The target was phosphoheptose isomerase from Pseudomonadota.

Target sequence: MLDLRIQQHFIDSADLHYQVAEGLAKPVDAAVQAVLACVTGGGKVLTAGLGTSAGLAQYLAGLLVGGFERERPGLSAMALSADAQMASLWPEEQGLASQVRALGHTADVLFLISAQGAESALVQAVQAAHEREMSVVALTGQQGGVLARQLRETDVHVCVPHERVARIREVQQLVLHCLCDGIDTQLLGEQESF

Starting minibinder sequence: SAAASAQILFYRNLLRRQRQQVDKGGLAPAALARVKQLLDRVGGLIDRAEVADPEEREKLFAQIDAAQFEIFFIFFQNIQDQWRRQGGR

Co-folded model of the target and the binder:
Amino acid sequence: MLDLRIQQHFIDSADLHYQVAEGLAKPVDAAVQAVLACVTGGGKVLTAGLGTSAGLAQYLAGLLVGGFERERPGLSAMALSADAQMASLWPEEQGLASQVRALGHTADVLFLISAQGAESALVQAVQAAHEREMSVVALTGQQGGVLARQLRETDVHVCVPHERVARIREVQQLVLHCLCDGIDTQLLGEQESF
Amino acid sequence: SAAASAQILFYRNLLRRQRQQVDKGGLAPAALARVKQLLDRVGGLIDRAEVADPEEREKLFAQIDAAQFEIFFIFFQNIQDQWRRQGGR
């Protein structure tokens, strides 16, 4: 029955969101602090992801520059390119790292999004970010894979503890909204009513 | 613990960068005075947190975070005020 299968997707997503809400609050708060320290100190956020995670990275950069729910000046952010042009110029795993080396400055943030944390290109980007004395925020799923093991203690890891990529990405989108709301709240003050 | 030591290092690095940013200038006198007061308070709180037991340290981290959020707000205020005078975007 296709309609019951569809209902099960919604039920599974709701269950995951409920299960992870408490555990993700502190890591997301840490990500808010890292981004605030960056953008108020004259730094910029470089976002990146591969495949369908590139869409979430672009979404985050757009929310920082263009705004989330409140009017404010744009925050300094851009999404790194992972398109076919970059792949043709560099070995697949070096393209993001090359951009980080060219564009990243001390105290900038590299914000990575991955469902599994298995991508060697993201590992190379983390290493390049550390060479540039940047901080890393990694939004992952599962256990964060090899990417998580590259993070320093002062980096931030937000990990959705789930195996199914579709469900991971749904939670990751909510995390981006929580991040942007937290940033807006701290920069503009709390709104007193809804 | 390793997590607590990492947080202390993050706070010290941030404090260092913020003091450098203040030294470059650009804040109005009242904002400058307030930020300097907050930076001195943060420095003292970090020193206390480094030697505190875990329960006290969590309270000190919360106070550091609150002071840092006020510093972030002050740094952003001039950009926001200019943006508002230009009609916002």
């Amino acid at each position: 029955m296709l309609d019951l299968r569809i209902q099960q997707h919604f039920i599974d997503s709701a269950d995951l969101h409920y299960q992870v809400a408490e555990g993700l609050a502190k890591p997301v708060d840490a990500a808010v602090q890292a981004v605030l320290a960056c953008v108020t100190g004259g730094g910029k956020v470089l976002t990146a992801g591969l495949g369908t995670s590139a869409g979430l990275a672009q979404y985050l950069a757009g929310l920082l520059v263009g705004g989330f729910e409140r009017e404010r000046p744009g925050l300094s952010a851009m999404a790194l390119s992972a398109d076919a042009q970059m792949a043709s110029l560099w070995p697949e795993e070096q393209g993001l790292a090359s951009q980080v080396r060219a564009l990243g400055h001390t105290a900038d943030v590299l914000f990575l999004i991955s469902a599994q944390g298995a991508e060697s290109a993201l590992v190379q980007a983390v290493q390049a970010a550390h060479e540039r004395e940047m901080s890393v925020v990694a939004l992952t799923g599962q256990q964060g894979g090899v990417l998580a093991r590259q993070l320093r203690e002062t980096d931030v890891h937000v990990c959705v503890p789930h195996e199914r990529v579709a469900r991971i990405r749904e939670v990751q989108q909510l995390v981006l909204h929580c991040l942007c709301d937290g940033i807006d709240t701290q920069l503009l003050g709390e709104q007193e009513s809804f | 613990s390793a997590a607590a030591s990492a947080q202390i290092l993050f706070y010290r690095n941030l404090l260092r960068r913020q003091r450098q940013q203040v030294d470059k200038g650009g804040l109005a006198p009242a904002a400058l005075a307030r930020v300097k007061q907050l930076l001195d308070r943060v420095g003292g709180l970090i020193d206390r947190a480094e030697v505190a037991d875990p329960e006290e340290r969590e309270k000190l981290f919360a106070q550091i975070d609150a002071a840092q959020f006020e510093i972030f707000f002050i740094f952003f205020q001039n950009i926001q005020d200019q943006w508002r005078r230009q009609g916002g975007r």

All structures and binding outcomes described here were predicted by computation, and none was measured.

The binder edit Phe72Leu underperformed the starting design in silico by a wide margin. Phe72, on the binder's third helix, had rested against target Leu36, Ala37 and Thr40, whereas the leucine variant could not be placed reliably on the target. Leucine is also hydrophobic, so the size or flat face of the ring probably mattered. The starting design remained the parent sequence, the best so far and the basis for further edits.

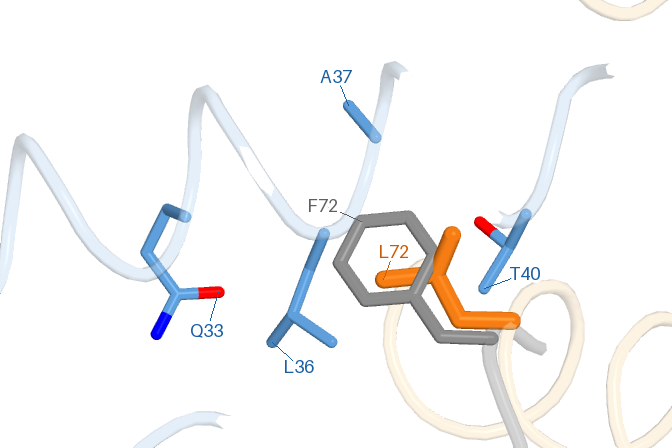
Phe72Leu is shown with target Gln33, Leu36, Ala37 and Thr40, the old side chain in gray, the new one in orange and the target residues in blue. Each close-up shows one of several predicted models, with close polar atoms joined by dashes; the text follows the consensus of the predictions, so the two can differ.

Arg17Lys+Gly25Leu greatly outperformed the parent sequence in silico. On the binder's first helix, Arg17 had leaned on target Ala107, while Lys17 donated hydrogen bonds to the backbone of target Thr106 and Glu133, whose carbonyl oxygens suit an ammonium group. Leu25 covered target Gly41, where the binder's glycine had made no lasting contact. Either edit could have supplied the gain, which came despite the loss of a hydrogen bond from binder Gln21 to the backbone of target Thr40. Both were carried forward.

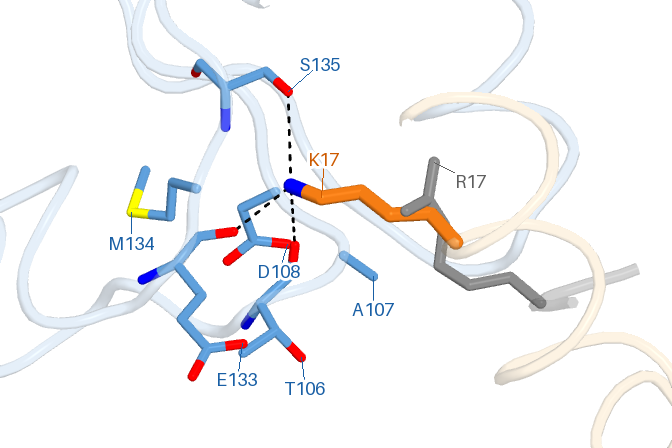
Arg17Lys is shown among target Thr106, Ala107, Asp108, Glu133, Met134 and Ser135.

With Lys17Thr+Phe73Asp, the binder underperformed badly in silico. Thr17 touched target Ala107 but lacked the lysine's backbone hydrogen bonds, presumably because it was too short. On the third helix, Phe73 had only grazed target Gln186 and Leu187, and Asp73 grazed Gln186 alone. The lost bonds offered a plausible explanation, although a penalty from the new negative charge could not be excluded.

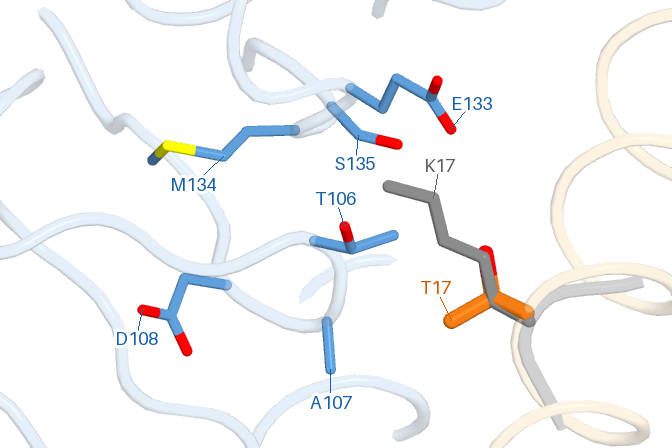
Lys17Thr appears beside target Thr106 to Asp108 and Glu133 to Ser135.

Phe69Leu underperformed the parent sequence in silico. The ring, on the binder's third helix, had spanned target Gln33, Leu36 and Gln186, and leucine reached only Gln186. Elsewhere, binder Phe10 lost contact with target Ala30 and Val156, while binder Leu14, Phe75 and Ile79 gained packing. In this background the gains apparently did not make up for the losses, and the edit was dropped.

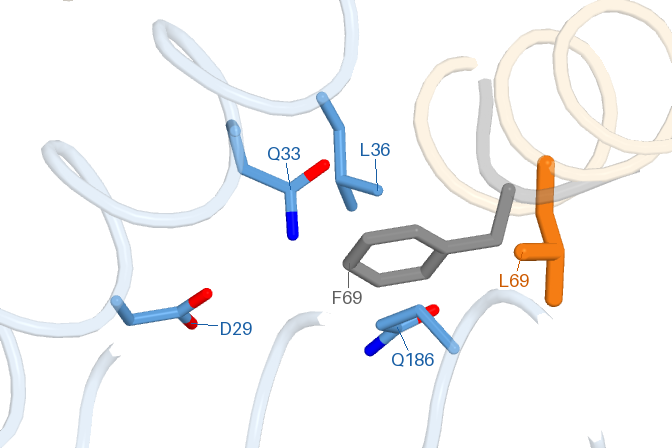
Phe69Leu is drawn with target Asp29, Gln33, Leu36 and Gln186.

The variant Tyr11Phe+Leu25Tyr underperformed severely in silico. Binder Tyr11 had only brushed target Gln33, and Leu25 had lain against target Gly41; after the edits, no dependable binding mode emerged. Tyrosine may have been too bulky for the loop around Gly41, but its effect could not be separated from the removal of the hydroxyl at binder position 11.

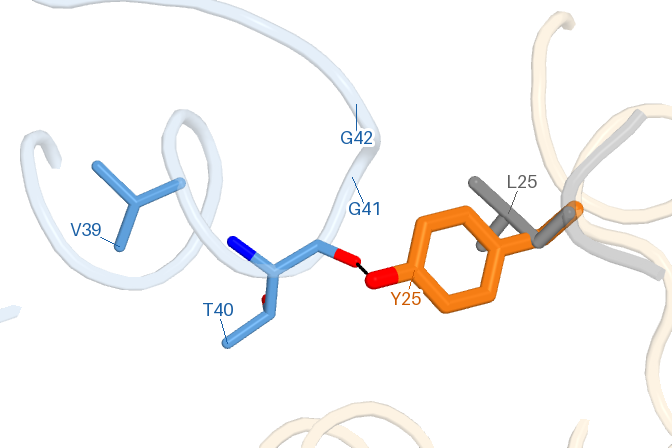
Leu25Tyr is shown beside target Val39, Thr40, Gly41 and Gly42.

Phe73Thr performed on a par with the parent sequence in silico. The phenylalanine had made only glancing contact with target Gln186 and Leu187, and threonine still skimmed Gln186, while binder Ile79 gained contact with target Pro73. The ring at this position therefore seemed dispensable, but the parent sequence was kept.

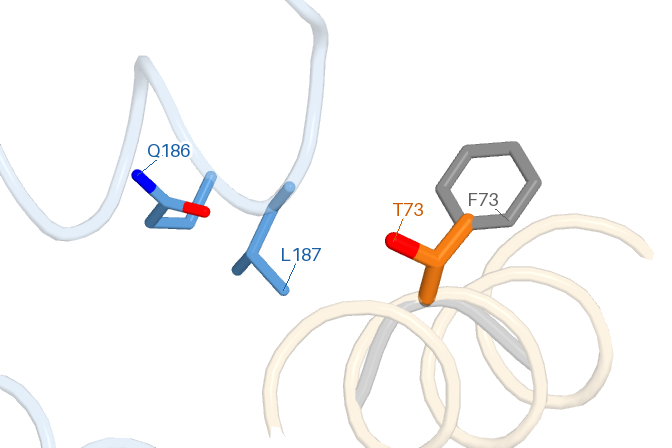
Phe73Thr is shown with target Gln186 and Leu187.

Leu25Asp+Phe72Lys heavily underperformed in silico. Binder Leu25 had packed against target Gly41, and Phe72 against target Leu36 and Ala37, but the variant yielded no credible complex. Charged groups are costly to strip of water against nonpolar surfaces, which could have counted against either edit. The earlier Phe72Leu result suggested that losing the ring might have been enough.

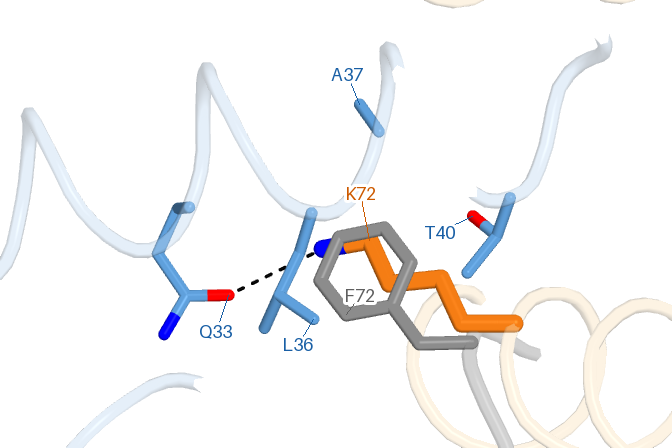
Phe72Lys appears with target Gln33, Leu36, Ala37 and Thr40.

In silico, Leu14Ile outperformed the parent sequence. This first-helix residue had contacted target Gln33 as leucine, and as isoleucine it packed against Ala37, one turn along the same target helix. Isoleucine branches closer to the backbone, which may have fitted the small methyl group of alanine more snugly. The edit joined the parent sequence.

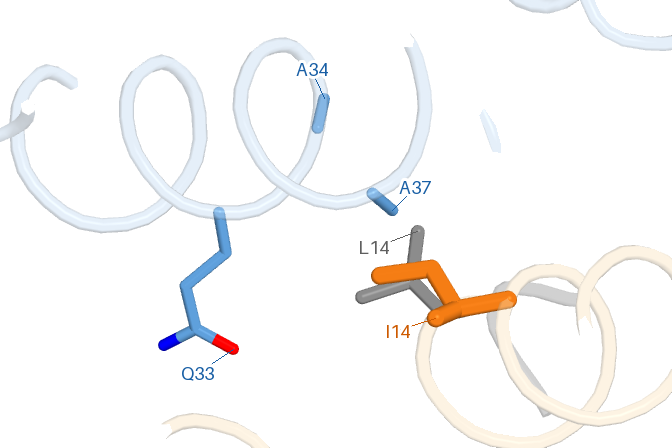
Leu14Ile is drawn with target Gln33, Ala34 and Ala37.

Asp53Glu+Phe69Leu left performance in silico essentially unchanged. Binder position 53 lay in a loop and had no persistent target contact with either side chain. Leu69 again kept target Gln186 while giving up Gln33 and Leu36. Binder Asp65 lost its hydrogen bond to target Gln33 but also escaped the nearby like charge of target Asp29. That relief may have offset the lost packing, although the contacts did not settle why Phe69Leu was tolerated here and not earlier. Neither edit was retained.

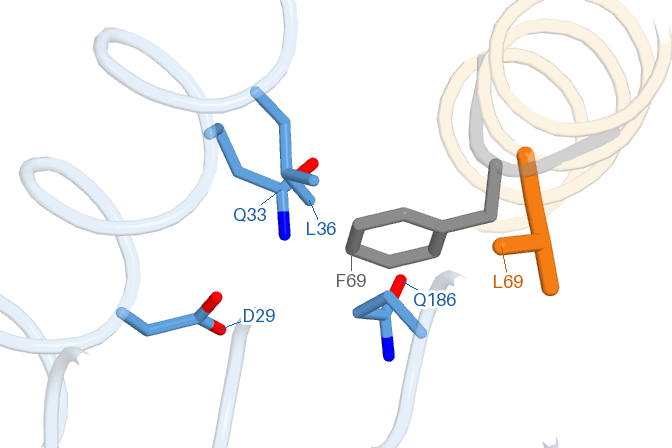
Phe69Leu is shown near target Asp29, Gln33, Leu36 and Gln186.

The Phe10Arg variant roughly matched the parent sequence in silico and was not adopted. On the binder's first helix, Phe10 had lain across target Ala30, Gln33 and Val156, whereas arginine packed against target Ala30 and Thr154. Its long aliphatic stem and flat guanidinium group probably replaced enough of the ring's surface.

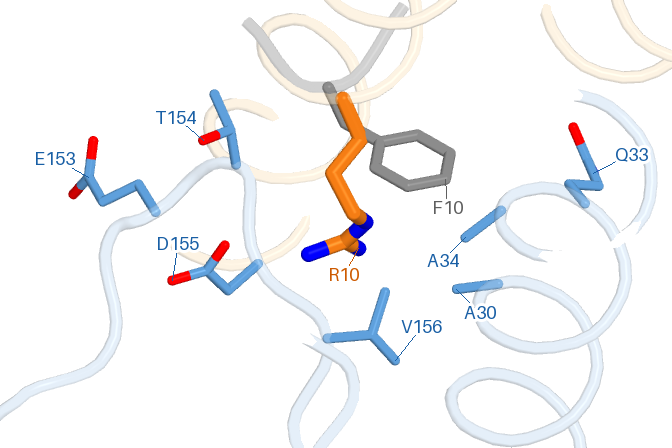
Phe10Arg is shown among target Ala30, Gln33, Ala34 and Glu153 to Val156.

Phe69Tyr+Arg89Gln made no appreciable difference in silico. Tyr69 preserved the ring's contacts with target Gln33, Leu36 and Gln186 and added a hydrogen bond to target Asp29. Position 89, at the binder's C terminus, had no stable partner before or after. The new bond may have done little more than replace bonds to water, and the parent sequence stood.

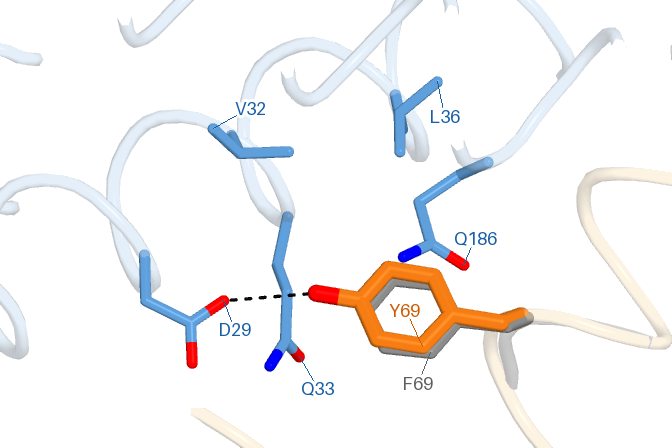
Phe69Tyr appears with target Asp29, Val32, Gln33, Leu36 and Gln186.

Gln21Lys+Phe76Asp underperformed the parent sequence in silico by a large margin. Binder Gln21 had touched target Gly41 and Ala107, and Phe76, on the third helix, had nestled among target Arg72, Pro73, Leu187 and Leu188. The variant had no well-defined position on the target. A carboxylate in that largely nonpolar patch was a likely cause, though Lys21 may have contributed.

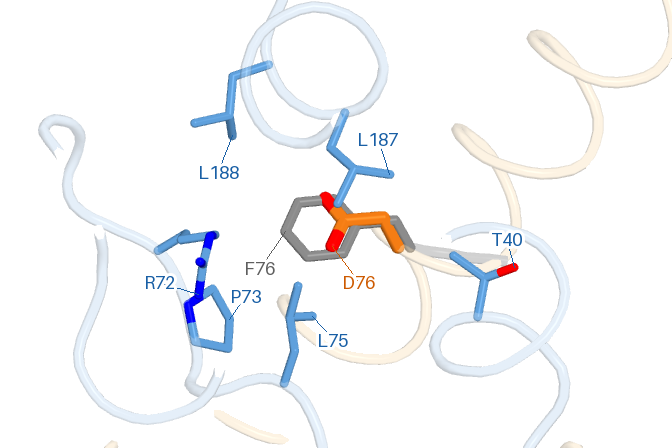
Phe76Asp is shown with target Thr40, Arg72, Pro73, Leu75, Leu187 and Leu188, the variant overlaid on the earlier design's pose.

Arg89His came out about level with the parent sequence in silico. Neither side chain at this terminal binder position engaged the target steadily, which was consistent with the lack of effect. Arginine stayed.

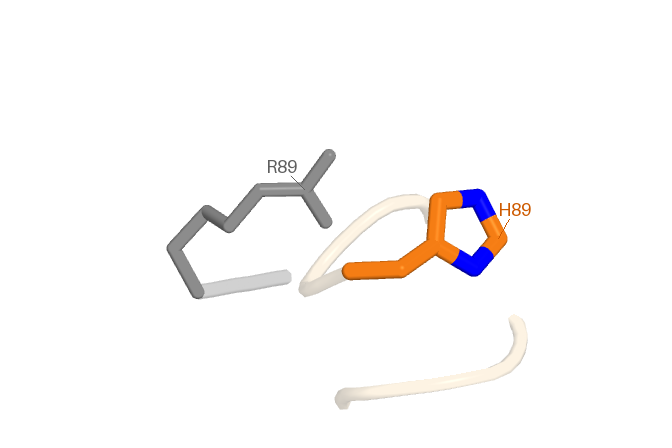
Arg89His is shown with the old binder overlaid on the new pose and no target residue near enough to draw.

Phe10Ser strongly underperformed in silico. Serine kept none of the ring's contacts with target Ala30, Gln33 and Val156. Hydrogen bonds from binder Lys17 to target Ser135 and from binder Asp65 to target Gln33 also disappeared, as did the packing of binder Phe69 against Gln33. Since arginine had been tolerated, position 10 appeared to need reach and packing surface more than aromaticity.

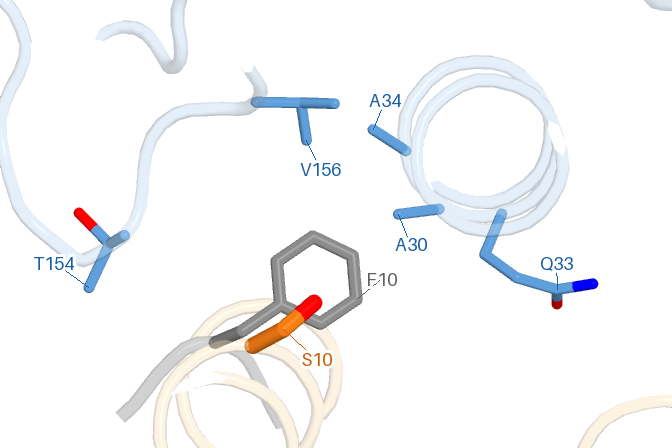
Phe10Ser is drawn with target Ala30, Gln33, Ala34, Thr154 and Val156.

The pair Phe72Tyr+Phe76Leu greatly underperformed the parent sequence in silico. Tyr72 maintained contact with target Leu36 and Ala37, but Leu76 held only target Leu187, relinquishing Arg72, Pro73 and Leu188. The contacts hinted that leucine was too small to bridge this patch, although a cost of burying the tyrosine hydroxyl remained possible.

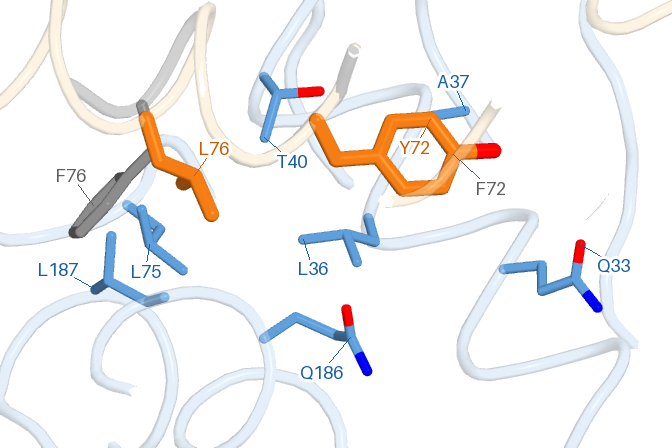
Phe76Leu and Phe72Tyr are shown with target Gln33, Leu36, Ala37, Thr40, Leu75, Gln186 and Leu187.

Leu9Ala+Phe73Arg outperformed the parent sequence in silico. On the binder's first helix, Leu9 had packed against target Glu153, and alanine only brushed Glu153 and Thr154. Phe73 had rested on target Leu187; arginine kept that contact, lay along target Gln186 and hydrogen-bonded to its backbone. A long side chain tipped with donors plausibly suited this end of the target helix, but neither edit was tested alone. Both were kept.

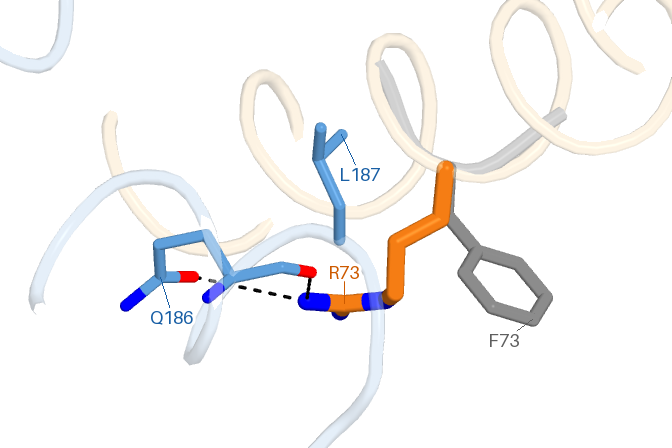
Phe73Arg appears beside target Gln186 and Leu187.

The best design overall carried Leu9Ala+Leu14Ile+Arg17Lys+Gly25Leu+Phe73Arg. It far outperformed the starting design in silico, and its interface was predicted with confidence.

Final sequence: SAAASAQIAFYRNILRKQRQQVDKLGLAPAALARVKQLLDRVGGLIDRAEVADPEEREKLFAQIDAAQFEIFRIFFQNIQDQWRRQGGR

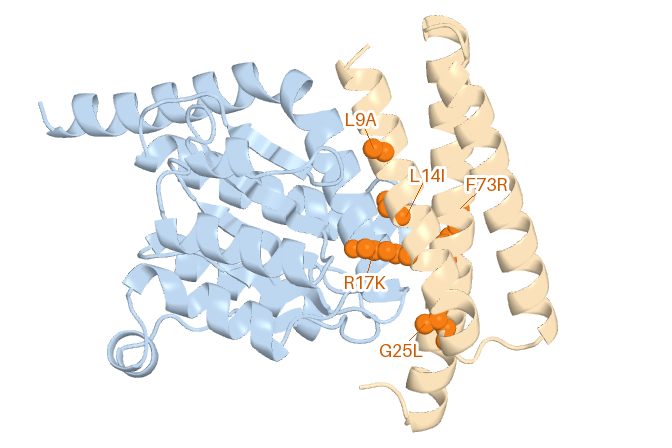
The whole final complex is shown with the target in pale blue, the binder in pale orange and the side chains that differ from the start as orange spheres.

The predictions favored a binder with an aromatic face on its third helix, above all Phe72 against target Leu36 and Ala37, and Phe76 between target Pro73, Leu187 and Leu188. At binder position 69, phenylalanine or tyrosine covered target Gln33, Leu36 and Gln186, while leucine gave mixed results. Binder Ile79, Gln80 and Trp83 gathered around target Pro73 but were never varied.

On the first helix, the predictions favored a large side chain at position 10 and isoleucine at 14. They also favored two pairings whose members were not tested singly: Lys17, bonding to the target's loop backbone, with Leu25 over target Gly41; and Arg73, bonding to the backbone of target Gln186, with Ala9. Binder loop positions 53 and 89 seemed to matter little. The clearest things to avoid were serine at 10 and leucine at 72. On the less direct evidence of paired edits, the predictions also disfavored a short residue at 17, tyrosine or aspartate at 25, and a charged or smaller side chain in place of the ring at 72 or 76.